Designing a minibinder against a Burkholderiaceae peptidase

The starting design is a 65-residue, three-helix minibinder that lays its first two helices and its C-terminal tail against a Burkholderiaceae peptidase. All structures and outcomes here are predictions, with no measurements behind them.

Target sequence: MTDAARTDADILAATRHWLTRAVIGLNLCPFAKSVHVKQQIRYAISRATSLDAALADLESELRLLEAADPDDIDTTLVIFPDTFDDFTDYNEALWFADRLLRQLRLDGTLQIASFHPHYQFEGTEPDDIENYTNRSPYPILHLLREASIERAVDAFADAAVIYERNQATLRRLGHAGWHEWIAQRDGGEDQQDHANGGSAAKSPEATPRVRHSRAKRR

Starting design: MDLKEAIDVAFDYVFFSLASMSLERNMELFKKFVSKLLNLELSEEQEEEIKKIVEEYYYKYRPKR

Computed backbone of the complex, before any changes:
Amino acid sequence: MTDAARTDADILAATRHWLTRAVIGLNLCPFAKSVHVKQQIRYAISRATSLDAALADLESELRLLEAADPDDIDTTLVIFPDTFDDFTDYNEALWFADRLLRQLRLDGTLQIASFHPHYQFEGTEPDDIENYTNRSPYPILHLLREASIERAVDAFADAAVIYERNQATLRRLGHAGWHEWIAQRDGGEDQQDHANGGSAAKSPEATPRVRHSRAKRR
Amino acid sequence: MDLKEAIDVAFDYVFFSLASMSLERNMELFKKFVSKLLNLELSEEQEEEIKKIVEEYYYKYRPKR
Repeated sequence: MTDAARTDADILAATRHWLTRAVIGLNLCPFAKSVHVKQQIRYAISRATSLDAALADLESELRLLEAADPDDIDTTLVIFPDTFDDFTDYNEALWFADRLLRQLRLDGTLQIASFHPHYQFEGTEPDDIENYTNRSPYPILHLLREASIERAVDAFADAAVIYERNQATLRRLGHAGWHEWIAQRDGGEDQQDHANGGSAAKSPEATPRVRHSRAKRR
Repeated sequence: MDLKEAIDVAFDYVFFSLASMSLERNMELFKKFVSKLLNLELSEEQEEEIKKIVEEYYYKYRPKR
């Protein structure tokens, strides 16, 4: 039995499983969990069997994402079960995908991340473990919004700053200071440091200890 | 948090942008992120150090041709 017999439902199930277990479960993509929980991921299966047909489907998906409300579709996974089995062919397609992005004048607005069953980073051996961060069940072109990445970065950095500020506040206050503070009924002071934010109500588990992928560091 | 720690945090968080954005776009993203993590404007020396490290990461994490 060949993989050509797999249904769209099988392909989607395998891809969602990979997203949950690898991408989110090993923290390989910083905003994947949020958009997954909010159901803002479009899964698009291209049944193209040639480069030209695959690029036509990619162009259609890029234009769709550009026009879509980010609350409805924040990001798109374009899945190619019927072409690009060979990583060399897939890597050639990346060059044409980048060129297409620039021809559409979407470079700087959208970006394309790459995933492949045999993914290999430059300067690695095929079986080096760091390649597994990008090994998907099917060839995938991941369409991302640069604005969404910037928003995720801002939210993460804001949470990290708040956590450090709260720890500093508690260290300055100390045990005696904390008990005196809690003993006061109703905050009777006017403080300007959270006039617009309400940030102090943020959950501590939002603290940004992002687990690094298993890619080697150095 | 010092500069190196901020760069490491940024790298862990936006790892996949290295392969998908241009070198220039990656440099701008990392500068913004590190500046926000440190809660300060970066000096020219700090920006140059970030550029060197981002360039190293960018070329390390390219898909093999």

Binder residues V9, Y13, F33 and L37 cover a hydrophobic patch around the target's V153, F156 and A157. The binder's F15 and Y61 meet target F121, while its tail hydrogen-bonds to target N91, Q120 and E122. Each variant changes binder residues in the incumbent, the best design so far.

What follows from D12→L + K32→L + F33→Y, where D12 pairs with target R217, K32 grazes E150 and F33 covers V153, F156 and A157? Predicted affinity rises, making this the incumbent. In a shifted pose, L12 and L32 skim target P30 and E150, Y33 meets target I149 and V153, and binder F16 gains a backbone hydrogen bond with target S114. The new seating may explain the gain.

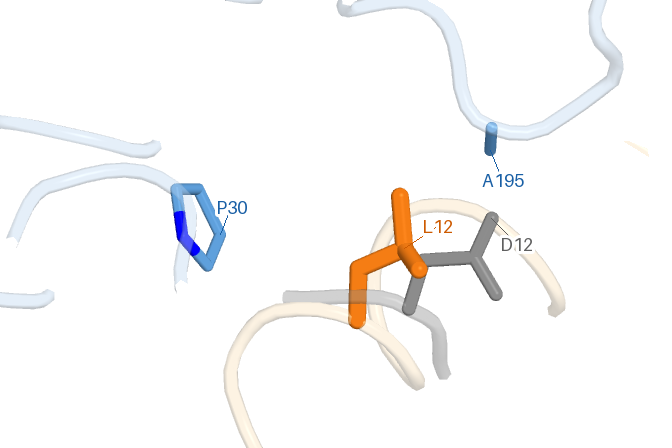
D12→L near target P30, with the old binder laid onto the new pose (old side chain gray, new orange, target residues blue). Each close-up shows one of several predicted models, with close polar atoms joined by dashes; the text follows the consensus of the predictions, so the two can differ.

Binder F16 sits among target L28, F115 and T133, S17 bonds to Q111, R25 pairs with E146 and L37 covers the hydrophobic patch, so how does F16→I + S17→V + R25→N + L37→F fare? It is predicted to be strongly deleterious. No reliable pose emerges, perhaps because several anchors change together.

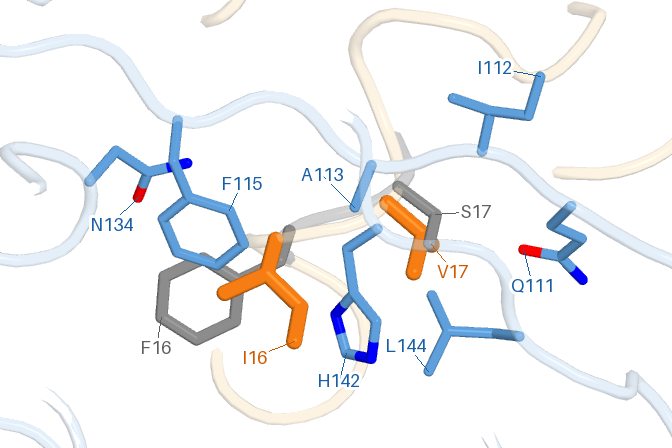
F16→I + S17→V beside target Q111 and F115.

What about S20→D + L37→R + K60→R + Y61→F, where the old residues respectively bond to target I112's backbone, cover the patch, graze E122 and touch F121? Predicted affinity falls steeply. The binder cannot be placed with confidence, and new charges at previously uncharged contacts are a possible cause.

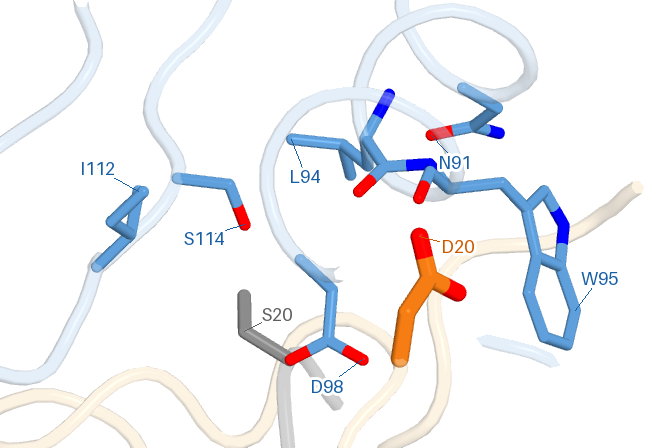
S20→D near target D98 and I112.

How does S20→D + K36→Y do, given S20's bond to target I112 and K36's salt bridges to target E150 and D154? It is a far poorer predicted binder, again without a dependable pose. Aspartate cannot donate a hydrogen bond as serine does, and tyrosine cannot form salt bridges, so either change could be responsible.

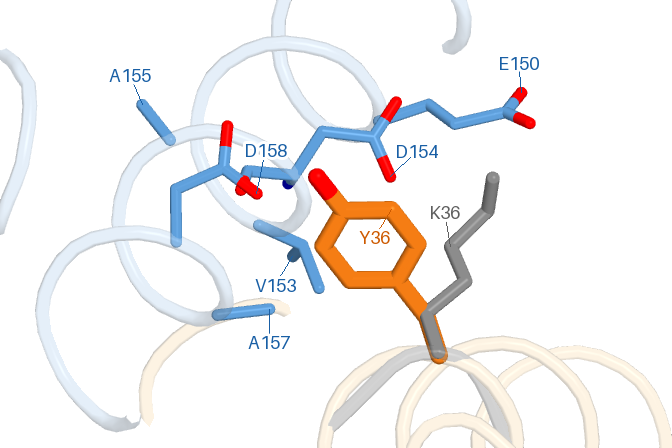
K36→Y near target E150 and D154, with the variant laid onto the earlier pose.

Binder Y13 nestles among target P30, I149, A152, V153 and F156, while K31 has no steady partner, so what does Y13→F + K31→Y do? It is predicted to boost binding, and both changes carry forward. Binder F13 keeps those neighbors and adds target F31, while binder Y31 stays unengaged. Removing a hydroxyl from nonpolar surroundings is the likelier explanation, though it is not tested alone.

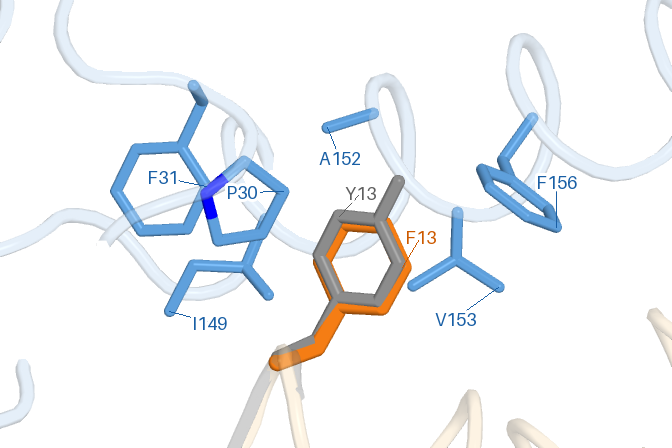
Y13→F among target P30, I149 and F156.

What comes of V9→I + F15→R + L18→M + E55→K, where V9 touches target F156, F15 touches target F121 and the others make no lasting contact? The predicted effect is positive, giving a new incumbent. I9 stays against F156, R15 hydrogen-bonds to target T133, and M18 and K55 remain without steady partners. The polar contact may help, but no change can be credited individually.

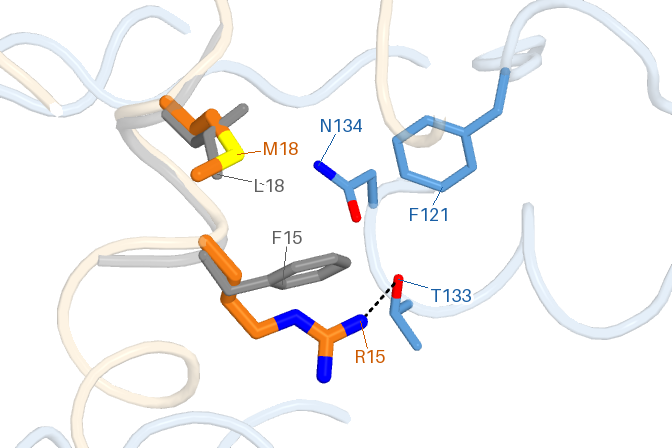
F15→R + L18→M with target F121, T133 and N134.

With binder F13 in the patch, R15 on target T133, and P63 and K64 along target N91, Y119 and Q120, what does F13→I + R15→H + P63→T + K64→T bring? Predicted affinity falls sharply. I13 rests only on target F31, and the hydrogen bonds from positions 15 and 64 disappear, suggesting damage at several sites.

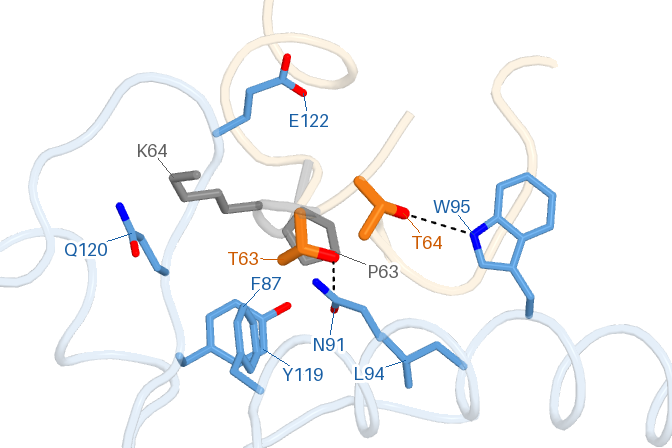
P63→T + K64→T near target N91, Y119 and Q120.

And F13→I + M21→L + R65→Y, which alters the same patch residue, M21's contact with target Q111 and R65's backbone bond to target E122? This is predicted to diminish binding greatly. All three new residues make only glancing contact. Isoleucine probably cannot span the patch as a phenyl ring does.

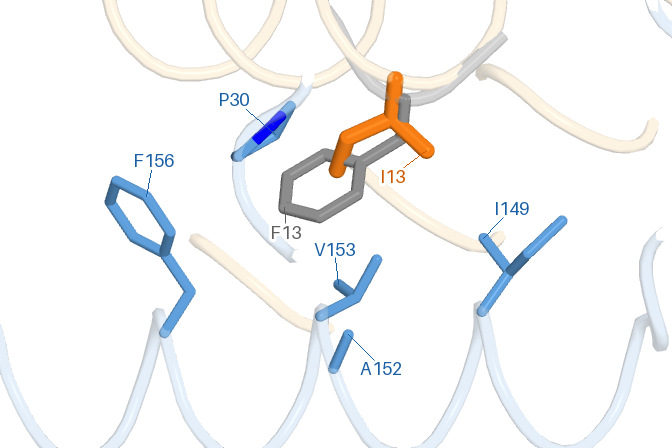
F13→I among target I149, V153 and F156.

Binder S17 bonds to target Q111 and Y33 lies on target I149 and V153, so how does S17→Q + Y33→I compare? It is a poorer predicted binder. Q17 keeps the bond and adds target A113, but both I33 and binder F13 lose I149. Thinner coverage of the patch may outweigh the added contact.

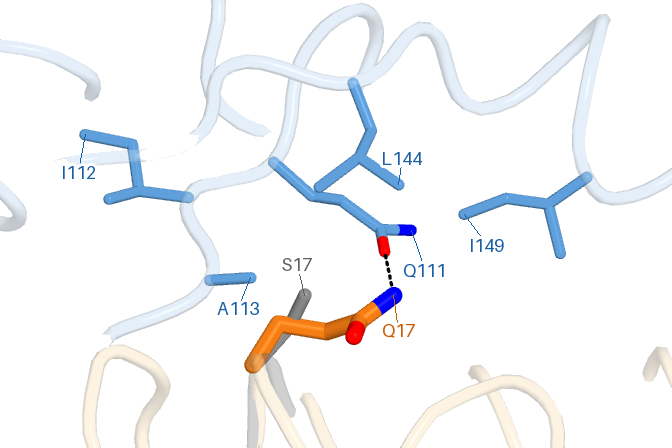
S17→Q beside target Q111 and A113.

What happens when F13→Y + Y33→F restores the starting residues at two positions touching target I149 and V153? The predicted effect is strongly negative. Y13 loses target F156 while gaining F31, F33 adds target E150, and binder L37 leaves target A157. Hydroxyl placement seems to matter, although these modest rearrangements hardly explain so large a drop.

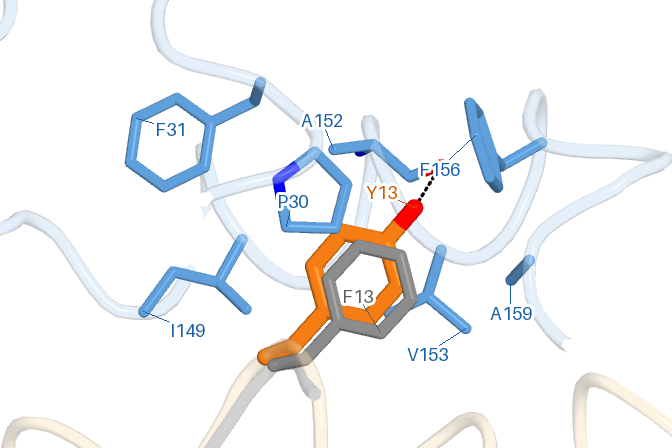
F13→Y among target P30, F31 and F156.

How does S17→V + M21→L + R25→K fare, where S17 and M21 meet target Q111 and R25 pairs with target E146? It is predicted to be highly deleterious. L21 and K25 preserve their contacts, but V17 loses the hydrogen bond, the pose moves, and binder F13 leaves target I149 and V153. Losing serine's hydroxyl may unsettle the first helix.

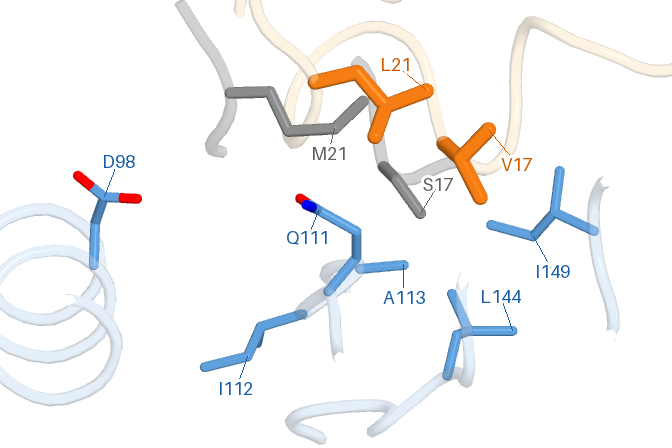
S17→V + M21→L near target Q111, A113 and L144.

Binder L32 leans on target E150 and K60 brushes target F121 and E122, so what does L32→H + K60→Y yield? Predicted affinity falls. H32 hydrogen-bonds to E150 and Y60 to target E122, G123 and E130, yet the binder shifts and its R65 loses the bond to E122. The contacts do not clearly explain this result.

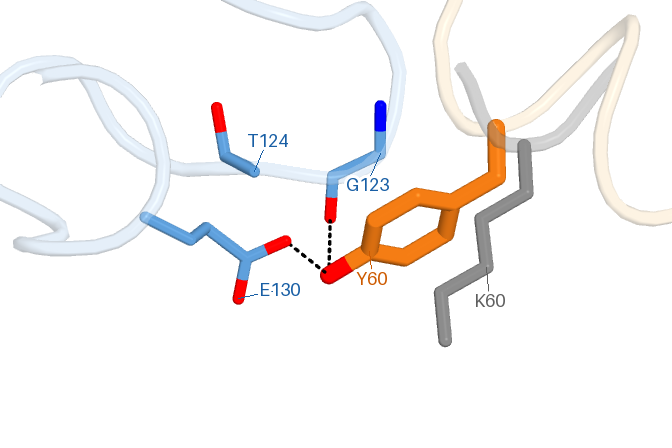
K60→Y with target G123, T124 and E130.

What of M21→K + Y33→V + K64→N, at positions touching target Q111, the patch and Q120 respectively? The variant is a much poorer predicted binder. K21 bonds to Q111 and N64 retains the tail's contacts, but V33 and binder F13 lose target I149. As with isoleucine, a smaller residue at 33 may leave the patch underfilled.

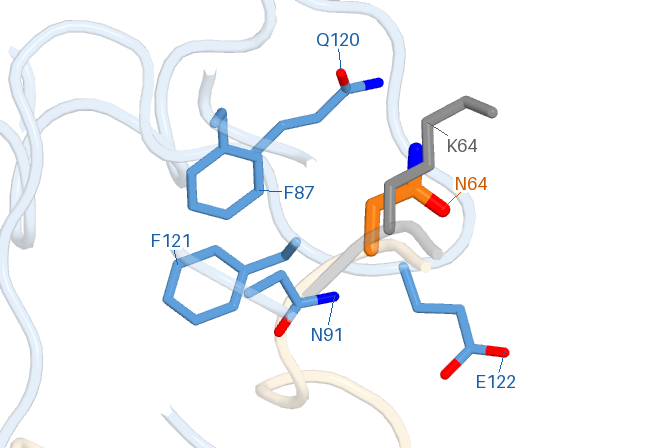
K64→N beside target N91, Q120 and E122.

What does F16→Q + L37→R + R65→M do, with F16 among target L28, F115, T133 and N134, L37 on the patch and R65 bonded to target E122? It is predicted to diminish binding. Q16 and R37 add hydrogen bonds to the target backbone, but Q16 gives up L28, R37 gives up F156 and A157, and M65 loses its bond. The polar gains apparently fail to repay those losses.

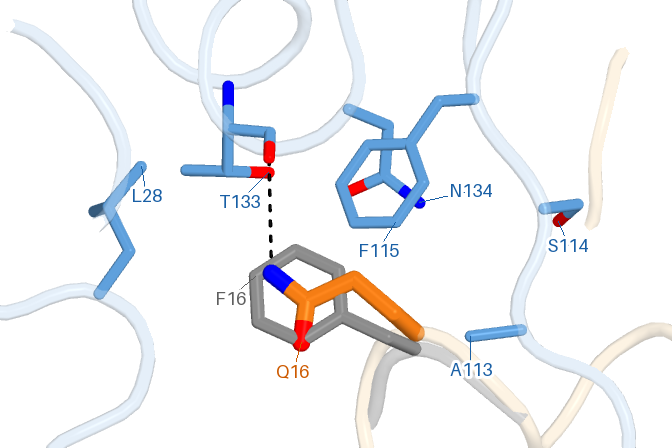
F16→Q among target L28, S114 and F115.

How about F13→N + S17→N + M21→Y + L29→F, where F13 fills the patch, S17 and M21 meet target Q111, and L29 skims target Q111 and E146? Predicted affinity falls a long way. No trustworthy pose remains, and a small polar residue facing the hydrophobic patch is one plausible reason.

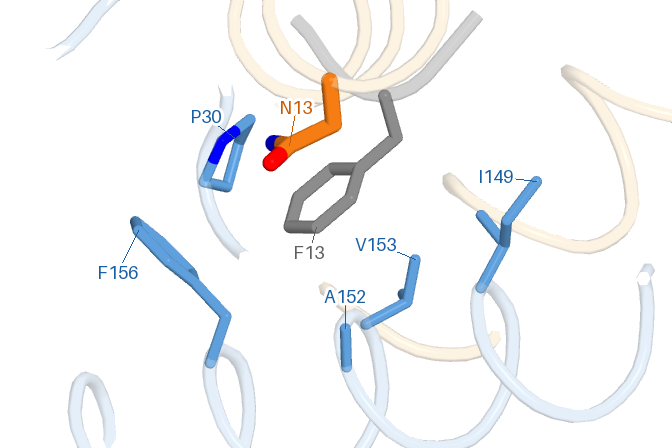
F13→N near target I149, V153 and F156, with the variant laid onto the earlier pose.

Binder F16 bonds to target S114, K60 and Y61 lie by target F121, and K64 meets target Q120 and E122, so what follows F16→W + K60→E + Y61→I + K64→I? The predicted effect is very negative. The new residues keep most of their neighbors, but W16 loses the S114 backbone bond and binder R65 loses its bond to E122. Tryptophan's bulk may hold the backbones apart.

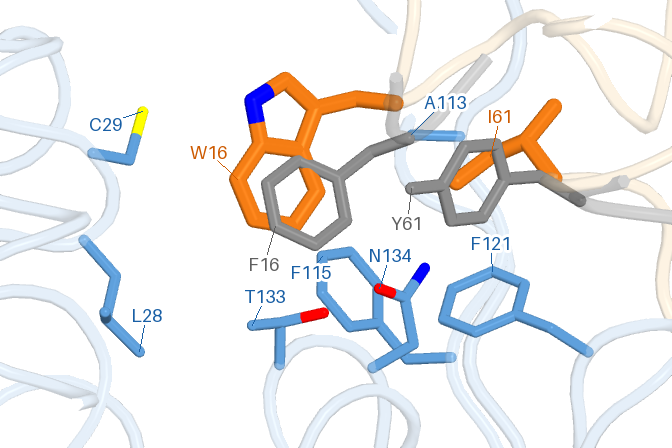
F16→W + Y61→I with target L28, F115 and F121.

What results from R62→F + P63→S, where R62's backbone bonds to target E122 and P63 sits against target F87, N91 and Y119? The pair is predicted to be severely deleterious. Both positions nearly disengage, and neighboring binder K64 loses its hydrogen bonds too. Proline's rigidity may help keep the tail aligned.

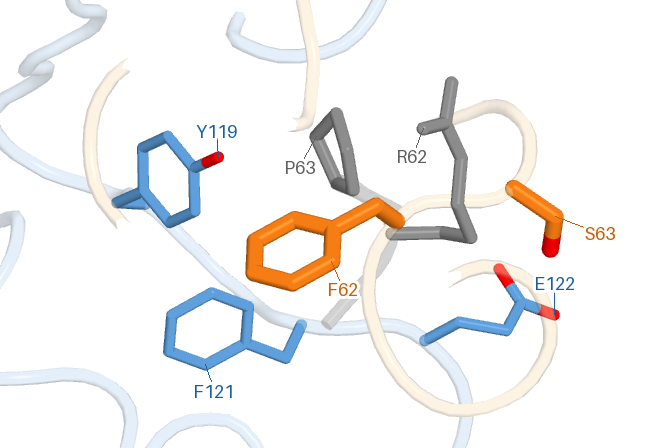
R62→F + P63→S near target Y119 and E122, with the old binder laid onto the new pose.

How does M1→L + S17→T compare, given that M1 grazes target A160 and E164 and S17 bonds to target Q111? It is a poorer predicted binder. L1 only brushes E164, while T17 keeps the bond and adds target I112 and A113. These contacts offer no clear reason for the decline.

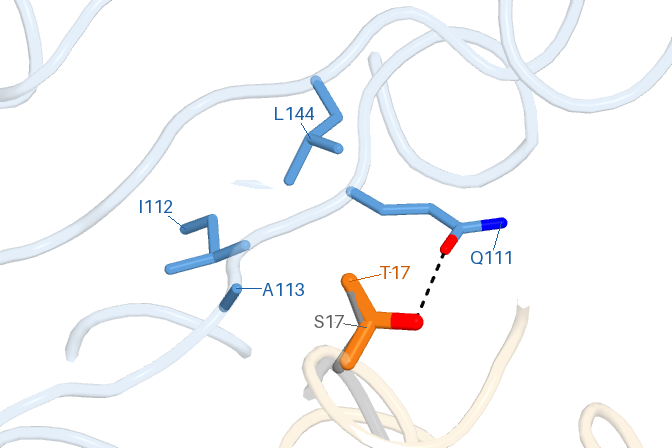
S17→T beside target Q111, I112 and A113.

The best design overall is a far better predicted binder than the start, with a confidently modelled interface. It carries V9→I + D12→L + Y13→F + F15→R + L18→M + K31→Y + K32→L + F33→Y + E55→K.

Final design: MDLKEAIDIAFLFVRFSMASMSLERNMELFYLYVSKLLNLELSEEQEEEIKKIVKEYYYKYRPKR

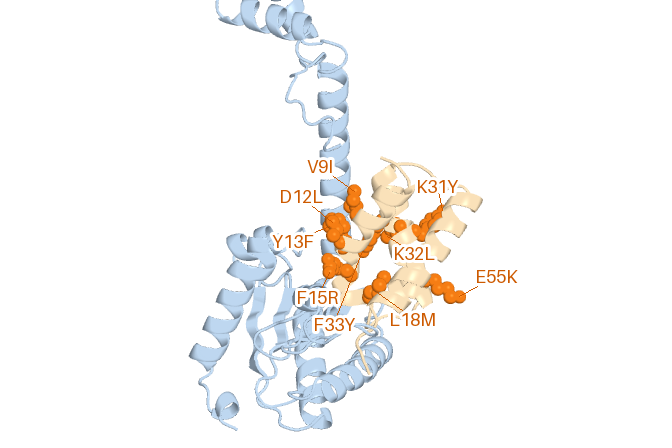
The final complex, with the target pale blue, the binder pale orange and side chains that differ from the start as orange spheres.

Because the changes always come in groups, preferences at single positions are inferences. The predictions favor hydrophobic coverage of target P30, I149, V153 and F156, with phenylalanine at binder position 13, tyrosine at 33 and aliphatic residues at 9 and 37. They also favor phenylalanine at 16, which fits against target L28 and F115 while its backbone bonds to S114.

Around this core, the favored binder has serines at 17 and 20 for target Q111 and I112, arginine at 15 for target T133, and positive residues at 25 and 36 for target E146 and D154. Its tail keeps P63 and the backbone bonds to target N91, Q120 and E122. The predictions argue against shrinking the aromatic anchors, enlarging position 16, placing charge at 20 or 37, or trading nonpolar contact for extra hydrogen bonds.